The target was Protein C10 from Alexandrium catenella.

Target sequence: MAAAAPPQLTKDQAKECLTTAVALFEKAENKQKLSDIVAECNKVEDPMQQQMLKMTKLIPEASSMLGSELEKYGFTKDSLMMGMMQVNMLSMGDDEMQAQCKRVMSFLSGNFDA

Starting nanobody, numbered sequentially along the chain: QVQLVESGGGLVQAGGSLRLSCTASGRTFSDYNTAWFRQAPGKERDRVSAINADGSYTWYHDSVKGRFTISRDNAKNTVYLQMNSLKPEDTAVYYCAARAFSGGLVVVGDTYWGQGTQVTVSS

Folding the sequences together gives this model.
């Protein structure tokens, strides 16, 4: 088949991915950039439009921040969701990875508390 | 919150087949990534196969590729593992695990485990 199958991560690769992603999103400049996007989205009063705007603005920005790290494992900026799905599956049975997954998901949904 | 019940285990001779089932109660499987694990005595629990919520992505450990097939029937809240060409080294307790992954990346929940079902492959 000419079309590439999605890469299949090992558990160790998934853990490395998660650790790197959390570290990148926790950097002050990156967290601020995502927070600024959320603040702009929050100006929209209609809750459904606000949530849609967050989904369409945060995911591409987060994918851009992760860029070359995803490429290291064969993912592209456009396949962030597939990578996160695999990491979710591989984190089963590992408490640290599960916590890291939740932290990443918080950032990607615009929730910086935690 | 979700309760998982495995079934379909048993004693089978080498070369035989079994189909394991994992049925969810309390909530639907359509929001869950699901995996089969196995643990032989004295060994760590190993991931055998996995399937995402809508069934579009499957994963297999190299040791079972070509012999095992994972599938799901969300209308029945059930995930299956068809195990063919069984070998004595497949002997283990098989566990179903599920973790919520709904609406893309918005919801990620705890991992739930079934009680396990014994598979014994005699030579």
């Amino acid at each position: 088949m000419a079309a590439a199958a999605p890469p299949q991560l090992t558990k160790d690769q998934a853990k490395e991915c998660l650790t790197t992603a959390v570290a990148l999103f926790e950097k002050a400049e990156n967290k601020q950039k995502l927070s600024d996007i959320v603040a702009e989205c929050n100006k929209v009063e209609d809750p459904m439009q606000q949530q849609m705007l967050k989904m369409t603005k945060l995911i591409p920005e987060a994918s851009s921040m992760l860029g070359s790290e995803l490429e290291k494992y064969g993912f592209t900026k456009d396949s962030l969701m597939m990578g996160m799905m695999q990491v979710n599956m591989l984190s089963m049975g590992d408490d640290e990875m599960q916590a890291q997954c939740k932290r990443v998901m918080s950032f990607l949904s615009g929730n910086f508390d935690a | 919150q979700v309760q998982l019940v495995e079934s379909g285990g048993g004693l089978v001779q080498a070369g035989g087949s079994l189909r394991l089932s994992c049925t969810a109660s309390g909530r639907t499987f359509s929001d869950y990534n699901t995996a089969w694990f196995r643990q032989a005595p004295g060994k760590e629990r190993d991931r055998v196969s996995a399937i995402n919520a809508d069934g579009s992505y499957t994963w297999y450990h190299d040791s079972v590729k070509g012999r095992f097939t994972i599938s799901r029937d969300n209308a029945k809240n059930t995930v299956y593992l068809q195990m063919n060409s069984l070998k004595p080294e497949d002997t283990a307790v098989y566990y179903c695990a599920a973790r919520a992954f709904s609406g893309g990346l918005v919801v990620v929940g705890d991992t739930y485990w079934g009680q396990g079902t014994q598979v014994t492959v005699s030579s």

Every effect described here came from computed structures and their predicted interfaces, and none was confirmed by experiment.

We begin with N52L and V108L, a design predicted to bind less strongly than the starting nanobody, our baseline. The binder's N52, in CDR2, had rested against target M85 and M89, while V108, in CDR3, only grazed target K102. The variant could not be placed reliably, so we cannot say which leucine was responsible.

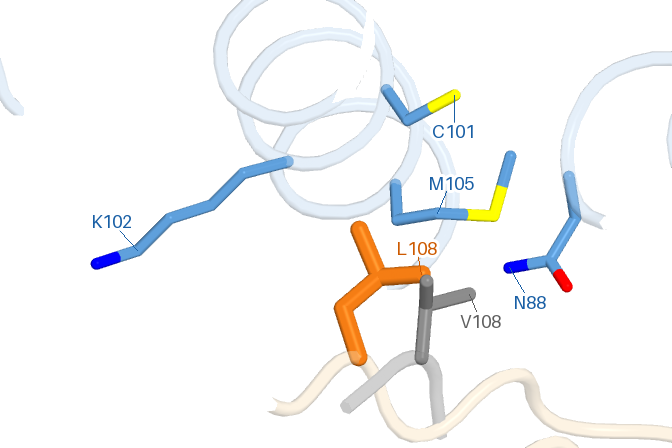
V108L is shown near target N88, K102 and M105, with the old side chain gray, the new one orange and target residues blue. Dashes in these pictures mark polar contacts in a single prediction; the text counts only contacts that most of the models share.

With A35R and A97L, the binder was predicted to bind far worse. Both alanines, in CDR1 and CDR3, had sat at the edge of target M92. No dependable pose emerged, perhaps because larger side chains crowded that methionine.

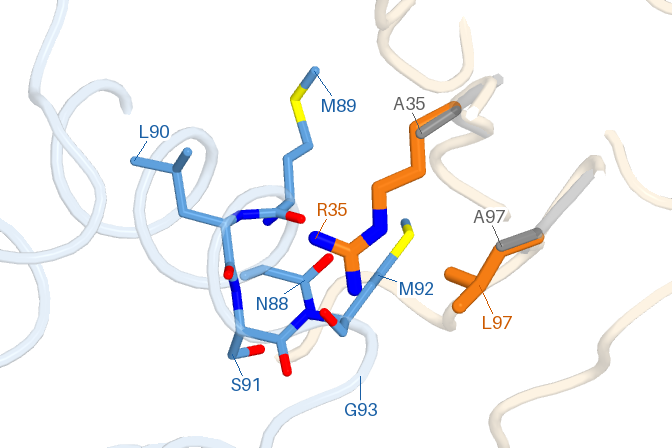
A35R and A97L are laid onto the earlier pose, around target M92.

Given G104R and L105E, the design was expected to roughly equal the baseline. In CDR3, G104 had brushed target M81, and L105 had nestled among target M81, M105 and L108. Both replacements merely skimmed target Q51, but the binder's V106 picked up target M105, which may have compensated for the lost leucine.

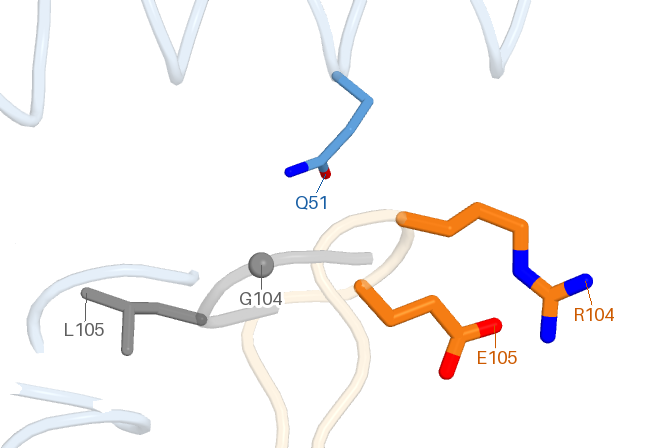
G104R and L105E appear near target Q51, with the old binder laid onto the new pose.

For V107E alone, the prediction was no real difference. Neither valine nor glutamate held a lasting target contact at this CDR3 position, which probably explains why the charge was tolerated. The starting sequence remained the baseline.

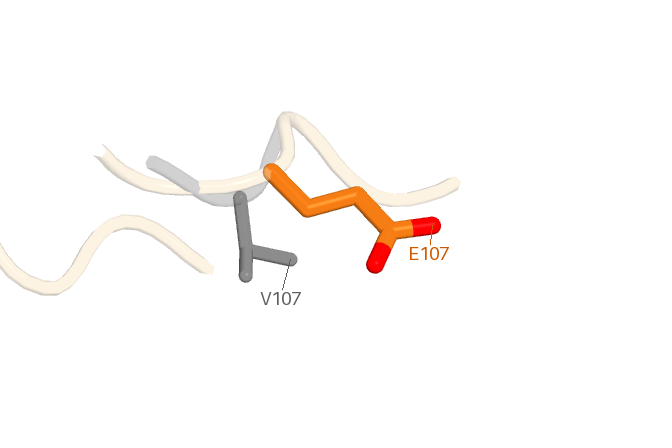
V107E is shown with no target residue close enough to draw.

Next came N52D, R99G and T111L, and predicted binding was far weaker. The binder's R99, in CDR3, had hydrogen-bonded to target S91 and the backbone of Q98, and lain against M92. Binder T111 had also bonded to target Q98. Glycine and leucine cannot make those side-chain bonds, but with no credible pose and a new charge beside target M85 and M89, the cause stayed open.

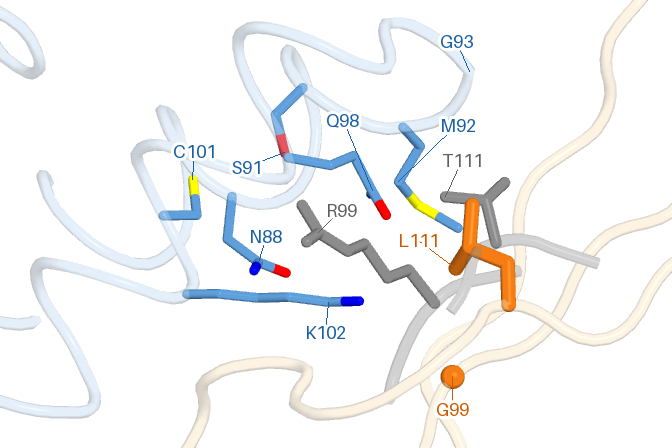
R99G and T111L are shown near target S91, M92 and Q98.

If the binder carried F101Y, it was expected to bind about the same. The CDR3 phenylalanine had covered target M84, M85 and N88, and tyrosine kept the last two. Retaining an aromatic ring seemed sufficient, with no evident benefit from the hydroxyl.

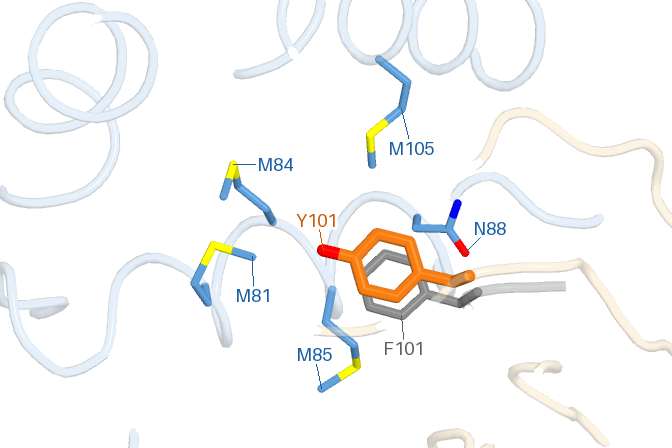
F101Y is shown beside target M84, M85 and N88.

Given Y57P, the design was expected to fall short of the baseline. This CDR2 tyrosine had lain across target M85, Q86 and M89 and hydrogen-bonded to Q86. The proline variant found no trustworthy pose, plausibly because it lost the broad ring and constrained the backbone.

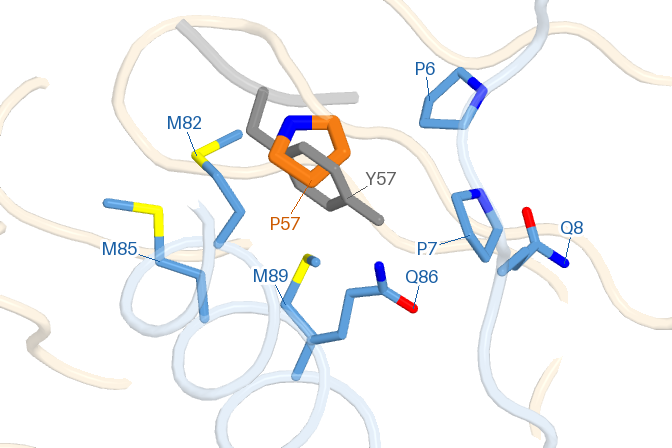
Y57P is shown near target M85, Q86 and M89.

For G104R with T111S, the call was weaker predicted binding, and the placement was uncertain. Binder G104 had only brushed target M81, whereas T111 had bonded to target Q98. Serine keeps the hydroxyl, so threonine's methyl group may have mattered, although the arginine had previously been tolerated only alongside L105E.

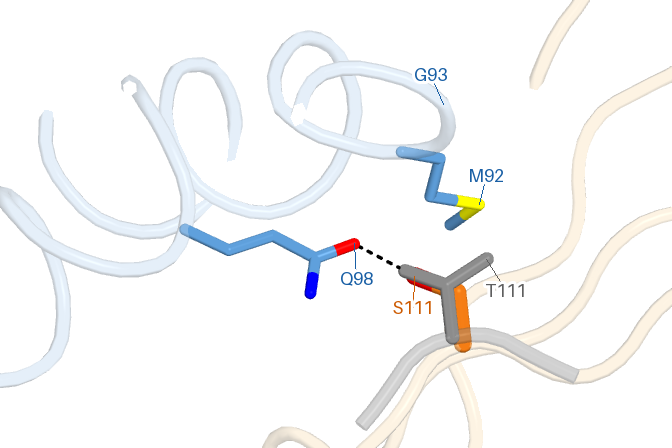
T111S is shown near target M92, G93 and Q98.

The design with W59Y, L105I and D110L was predicted to bind about as strongly as the baseline. In CDR2, tyrosine made only a faint version of tryptophan's contact with target Q8. Isoleucine kept target M105 but let go of M81 and L108, and neither residue at binder position 110 engaged the target consistently. These mutations were also left behind.

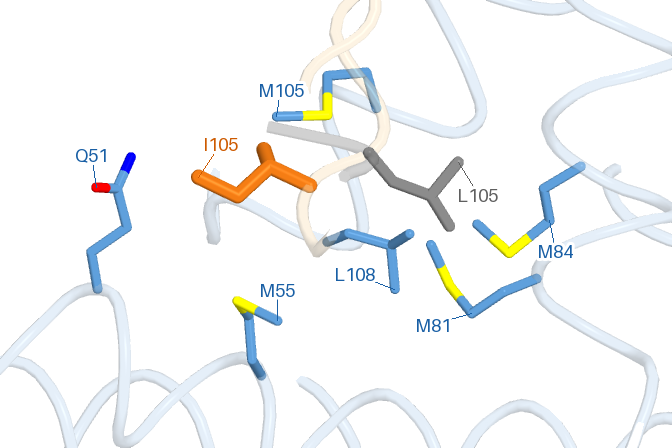
L105I is shown near target M81, M105 and L108.

With N52S, R99N and V107E, the binder was predicted to bind better, and all three entered the new baseline. Serine retained target M85 but released M89. Asparagine gave up arginine's bonds to target S91 and Q98, kept M92, and hydrogen-bonded to both the side chain and backbone of target N88. A short amide can donate and accept bonds, making it a natural partner for another asparagine.

Nearby, the binder's N33 switched from target N88 to the backbone of M85, while binder A35 and F37 gained contact with target M92 and G93, respectively. E107 still had no regular partner and had been neutral alone. That pointed toward the other two mutations, without separating them.

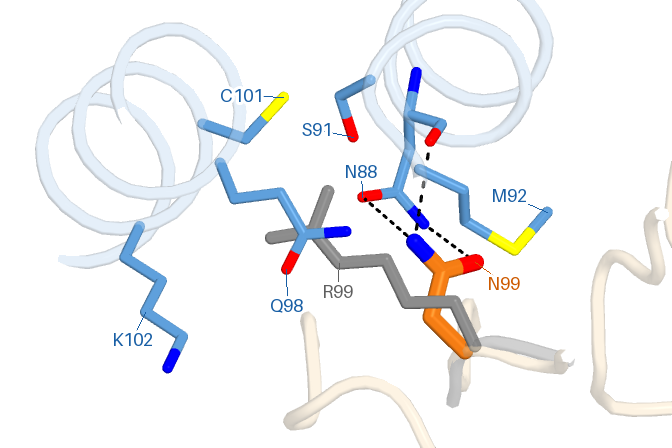
R99N is shown near target N88, S91, M92 and Q98.

Given I51E, F101A and D110N, the design was expected to trail this baseline. There, the binder's F101 spanned target M81, M84, M85, N88 and M105, and D110 formed a salt bridge with target K102. Alanine just reached N88, asparagine lost the bridge, and binder position 51 stayed marginal to target M89. Binder N33, S52 and D54 also lost target M85, and new contacts with target G93 apparently could not compensate.

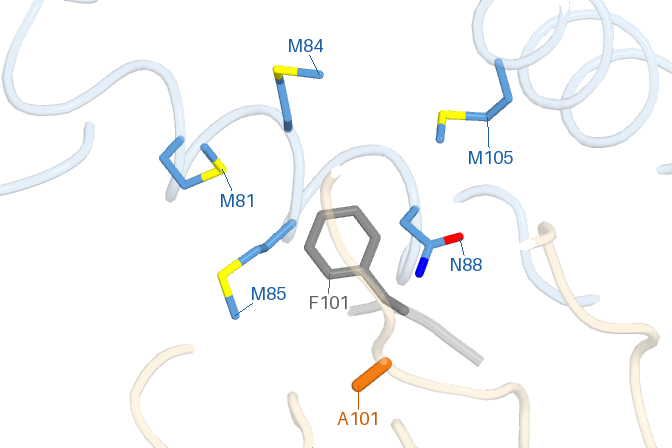
F101A is shown near target M81, M84, M85, N88 and M105.

For A97R, N99H and V108I, the prediction was much worse binding, with no reliable pose. Binder A97 had bordered target M92, N99 had bonded to target N88, and V108 had fitted against target N88, K102 and M105. Each replacement was larger, so crowding was possible, as was loss of the asparagine's bonds.

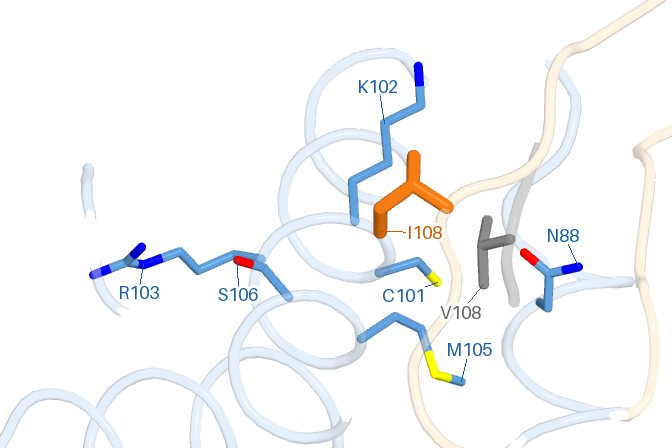
V108I is laid onto the earlier pose, near target N88, K102 and M105.

The G103P design was predicted to bind as strongly as the baseline, and was not kept. Glycine had made a glancing contact with target M81, and proline made no persistent one. This part of CDR3 seemed to tolerate stiffening.

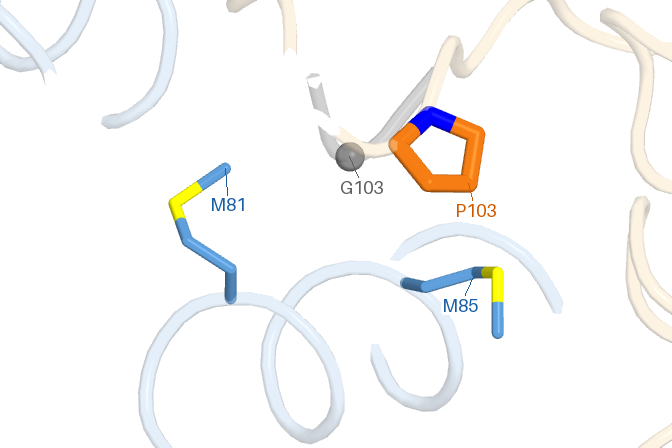
G103P is shown near target M81 and M85.

If the binder was given G104A, it was predicted to bind better, and this became the baseline. Glycine had skimmed target M55, and alanine skimmed both Q51 and M55. Such faint contacts hardly explain the gain, though alanine may have steadied the loop.

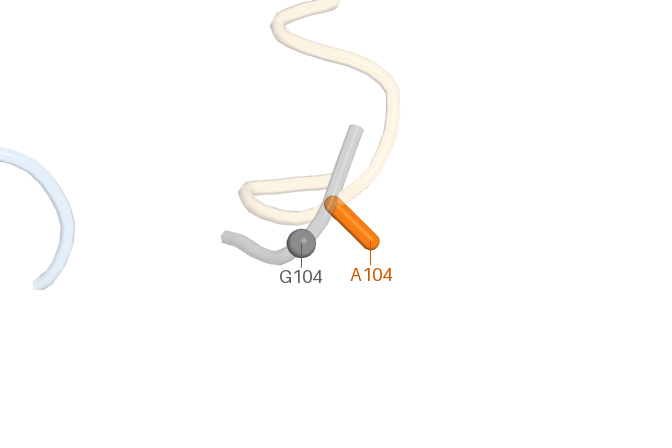
G104A is shown with no target residue close enough to draw.

Given D54Y, F101M and T111I, the design was expected to fall far short of the baseline. In CDR2, D54 had touched target M85, but tyrosine found no partner. Methionine kept only M85 of the ring's target contacts with M81, M84, M85 and M105. Isoleucine lost threonine's contact with target M92 and its bond to Q98. Binder N33 and Y57 lost hydrogen bonds too, so no single mutation could be blamed.

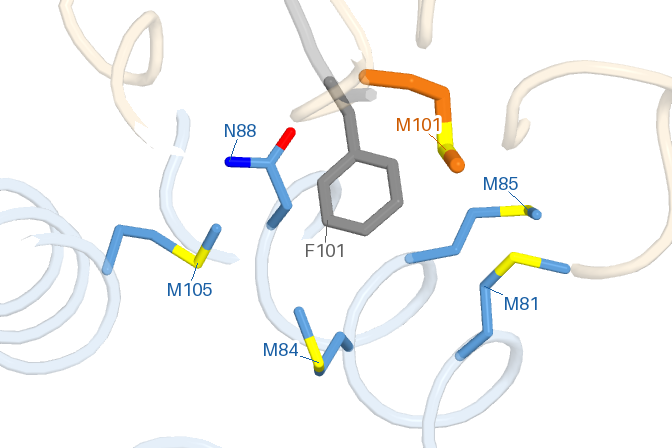
F101M is shown near target M81, M84, M85 and M105.

For E107L, the call was weaker predicted binding. Glutamate had only grazed target M105, whereas leucine settled among target M84, V87, C101, V104 and M105, and its backbone bonded to N88. But the pose shifted. Despite some gains elsewhere, binder F37, A50 and D54 lost target G93, M89 and M85, respectively. Filling one hydrophobic pocket apparently cost more across the rest of the interface.

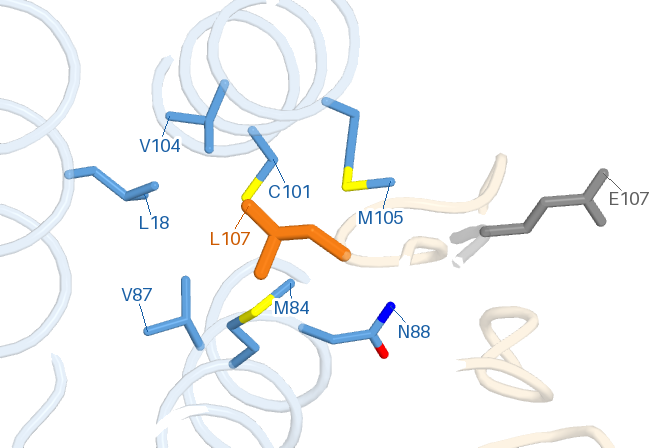
E107L appears among target M84, V87, C101, V104 and M105, with the old binder laid onto the new pose.

The A98L design was predicted to bind far less strongly. Both side chains at this CDR3 position made only slight contact with target M92. Although binder W59 gained target Q8, binder N33 and D54 lost target M85, and F37 lost target G93. The extra bulk may have disturbed the base of the loop.

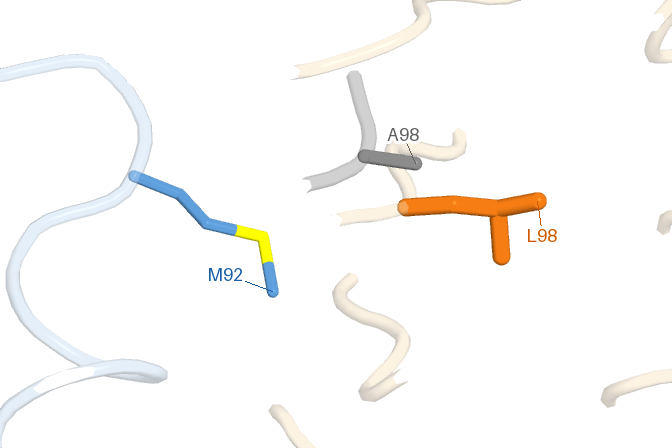
A98L is shown beside target M92.

With D54Y, A104N and D110E, the binder was expected to bind much worse. Glutamate preserved the salt bridge to target K102, but tyrosine again lost target M85, and asparagine lost the light contacts with target Q51 and M55. Binder Y57 slipped off target M89, and V106 left target M105 and L108, with binder L105 taking over M105. D54Y had now appeared in two large losses, though never alone.

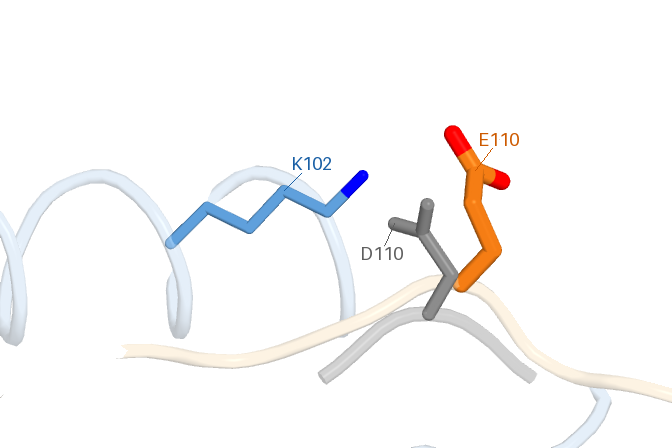
D110E is shown beside target K102.

Given Y57F and A100F, the design was expected to surpass the baseline, and both mutations were kept. The binder's F57 lost tyrosine's bond to the backbone of target P6, yet still covered target P6, M82, M85, Q86 and M89. That largely nonpolar patch seemed to need the ring more than the hydroxyl. Binder F100, in CDR3, simply retained alanine's backbone bond to target N88, so the contacts did not reveal the source of the gain.

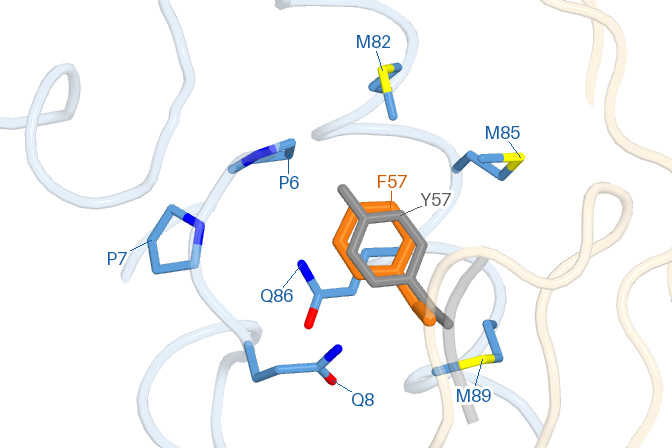
Y57F is shown near target P6, M82, M85, Q86 and M89.

This was the best design overall, carrying N52S, Y57F, R99N, A100F, G104A and V107E. Its modelled interface was confident, and it was predicted to bind far better than the starting nanobody.

Final sequence: QVQLVESGGGLVQAGGSLRLSCTASGRTFSDYNTAWFRQAPGKERDRVSAISADGSFTWYHDSVKGRFTISRDNAKNTVYLQMNSLKPEDTAVYYCAANFFSGALVEVGDTYWGQGTQVTVSS

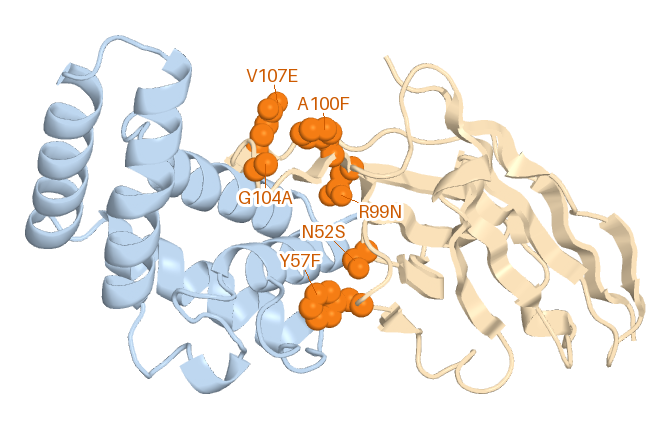
The final complex shows the target in pale blue, the binder in pale orange and the mutated side chains as orange spheres.

So what did this target want? The predictions favored broad coverage of its methionine-rich surface. Aromatic rings at binder positions 57 and 101 flanked target M85, with S52 and D54 close by. The valines at binder positions 106 and 108 met target M105, and framework F37 lay against target M92.

The favored designs secured that surface with polar contacts. Binder N99 and the backbone at position 100 bonded to target N88, and binder N33 to the backbone of target M85. Binder T111 bonded to target Q98, an acid at 110 paired with target K102, and framework R47 bonded to the backbone of target L90.

The predictions favored alanine at binder position 104 and argued against losing the ring at 57 or placing leucine at 98 or 107. More tentatively, since these mutations came in groups, they discouraged bulk at 35, 54 and 97, removing the ring at 101, and replacing T111. A larger hydrophobic side chain was a poor trade when it displaced contacts already in place.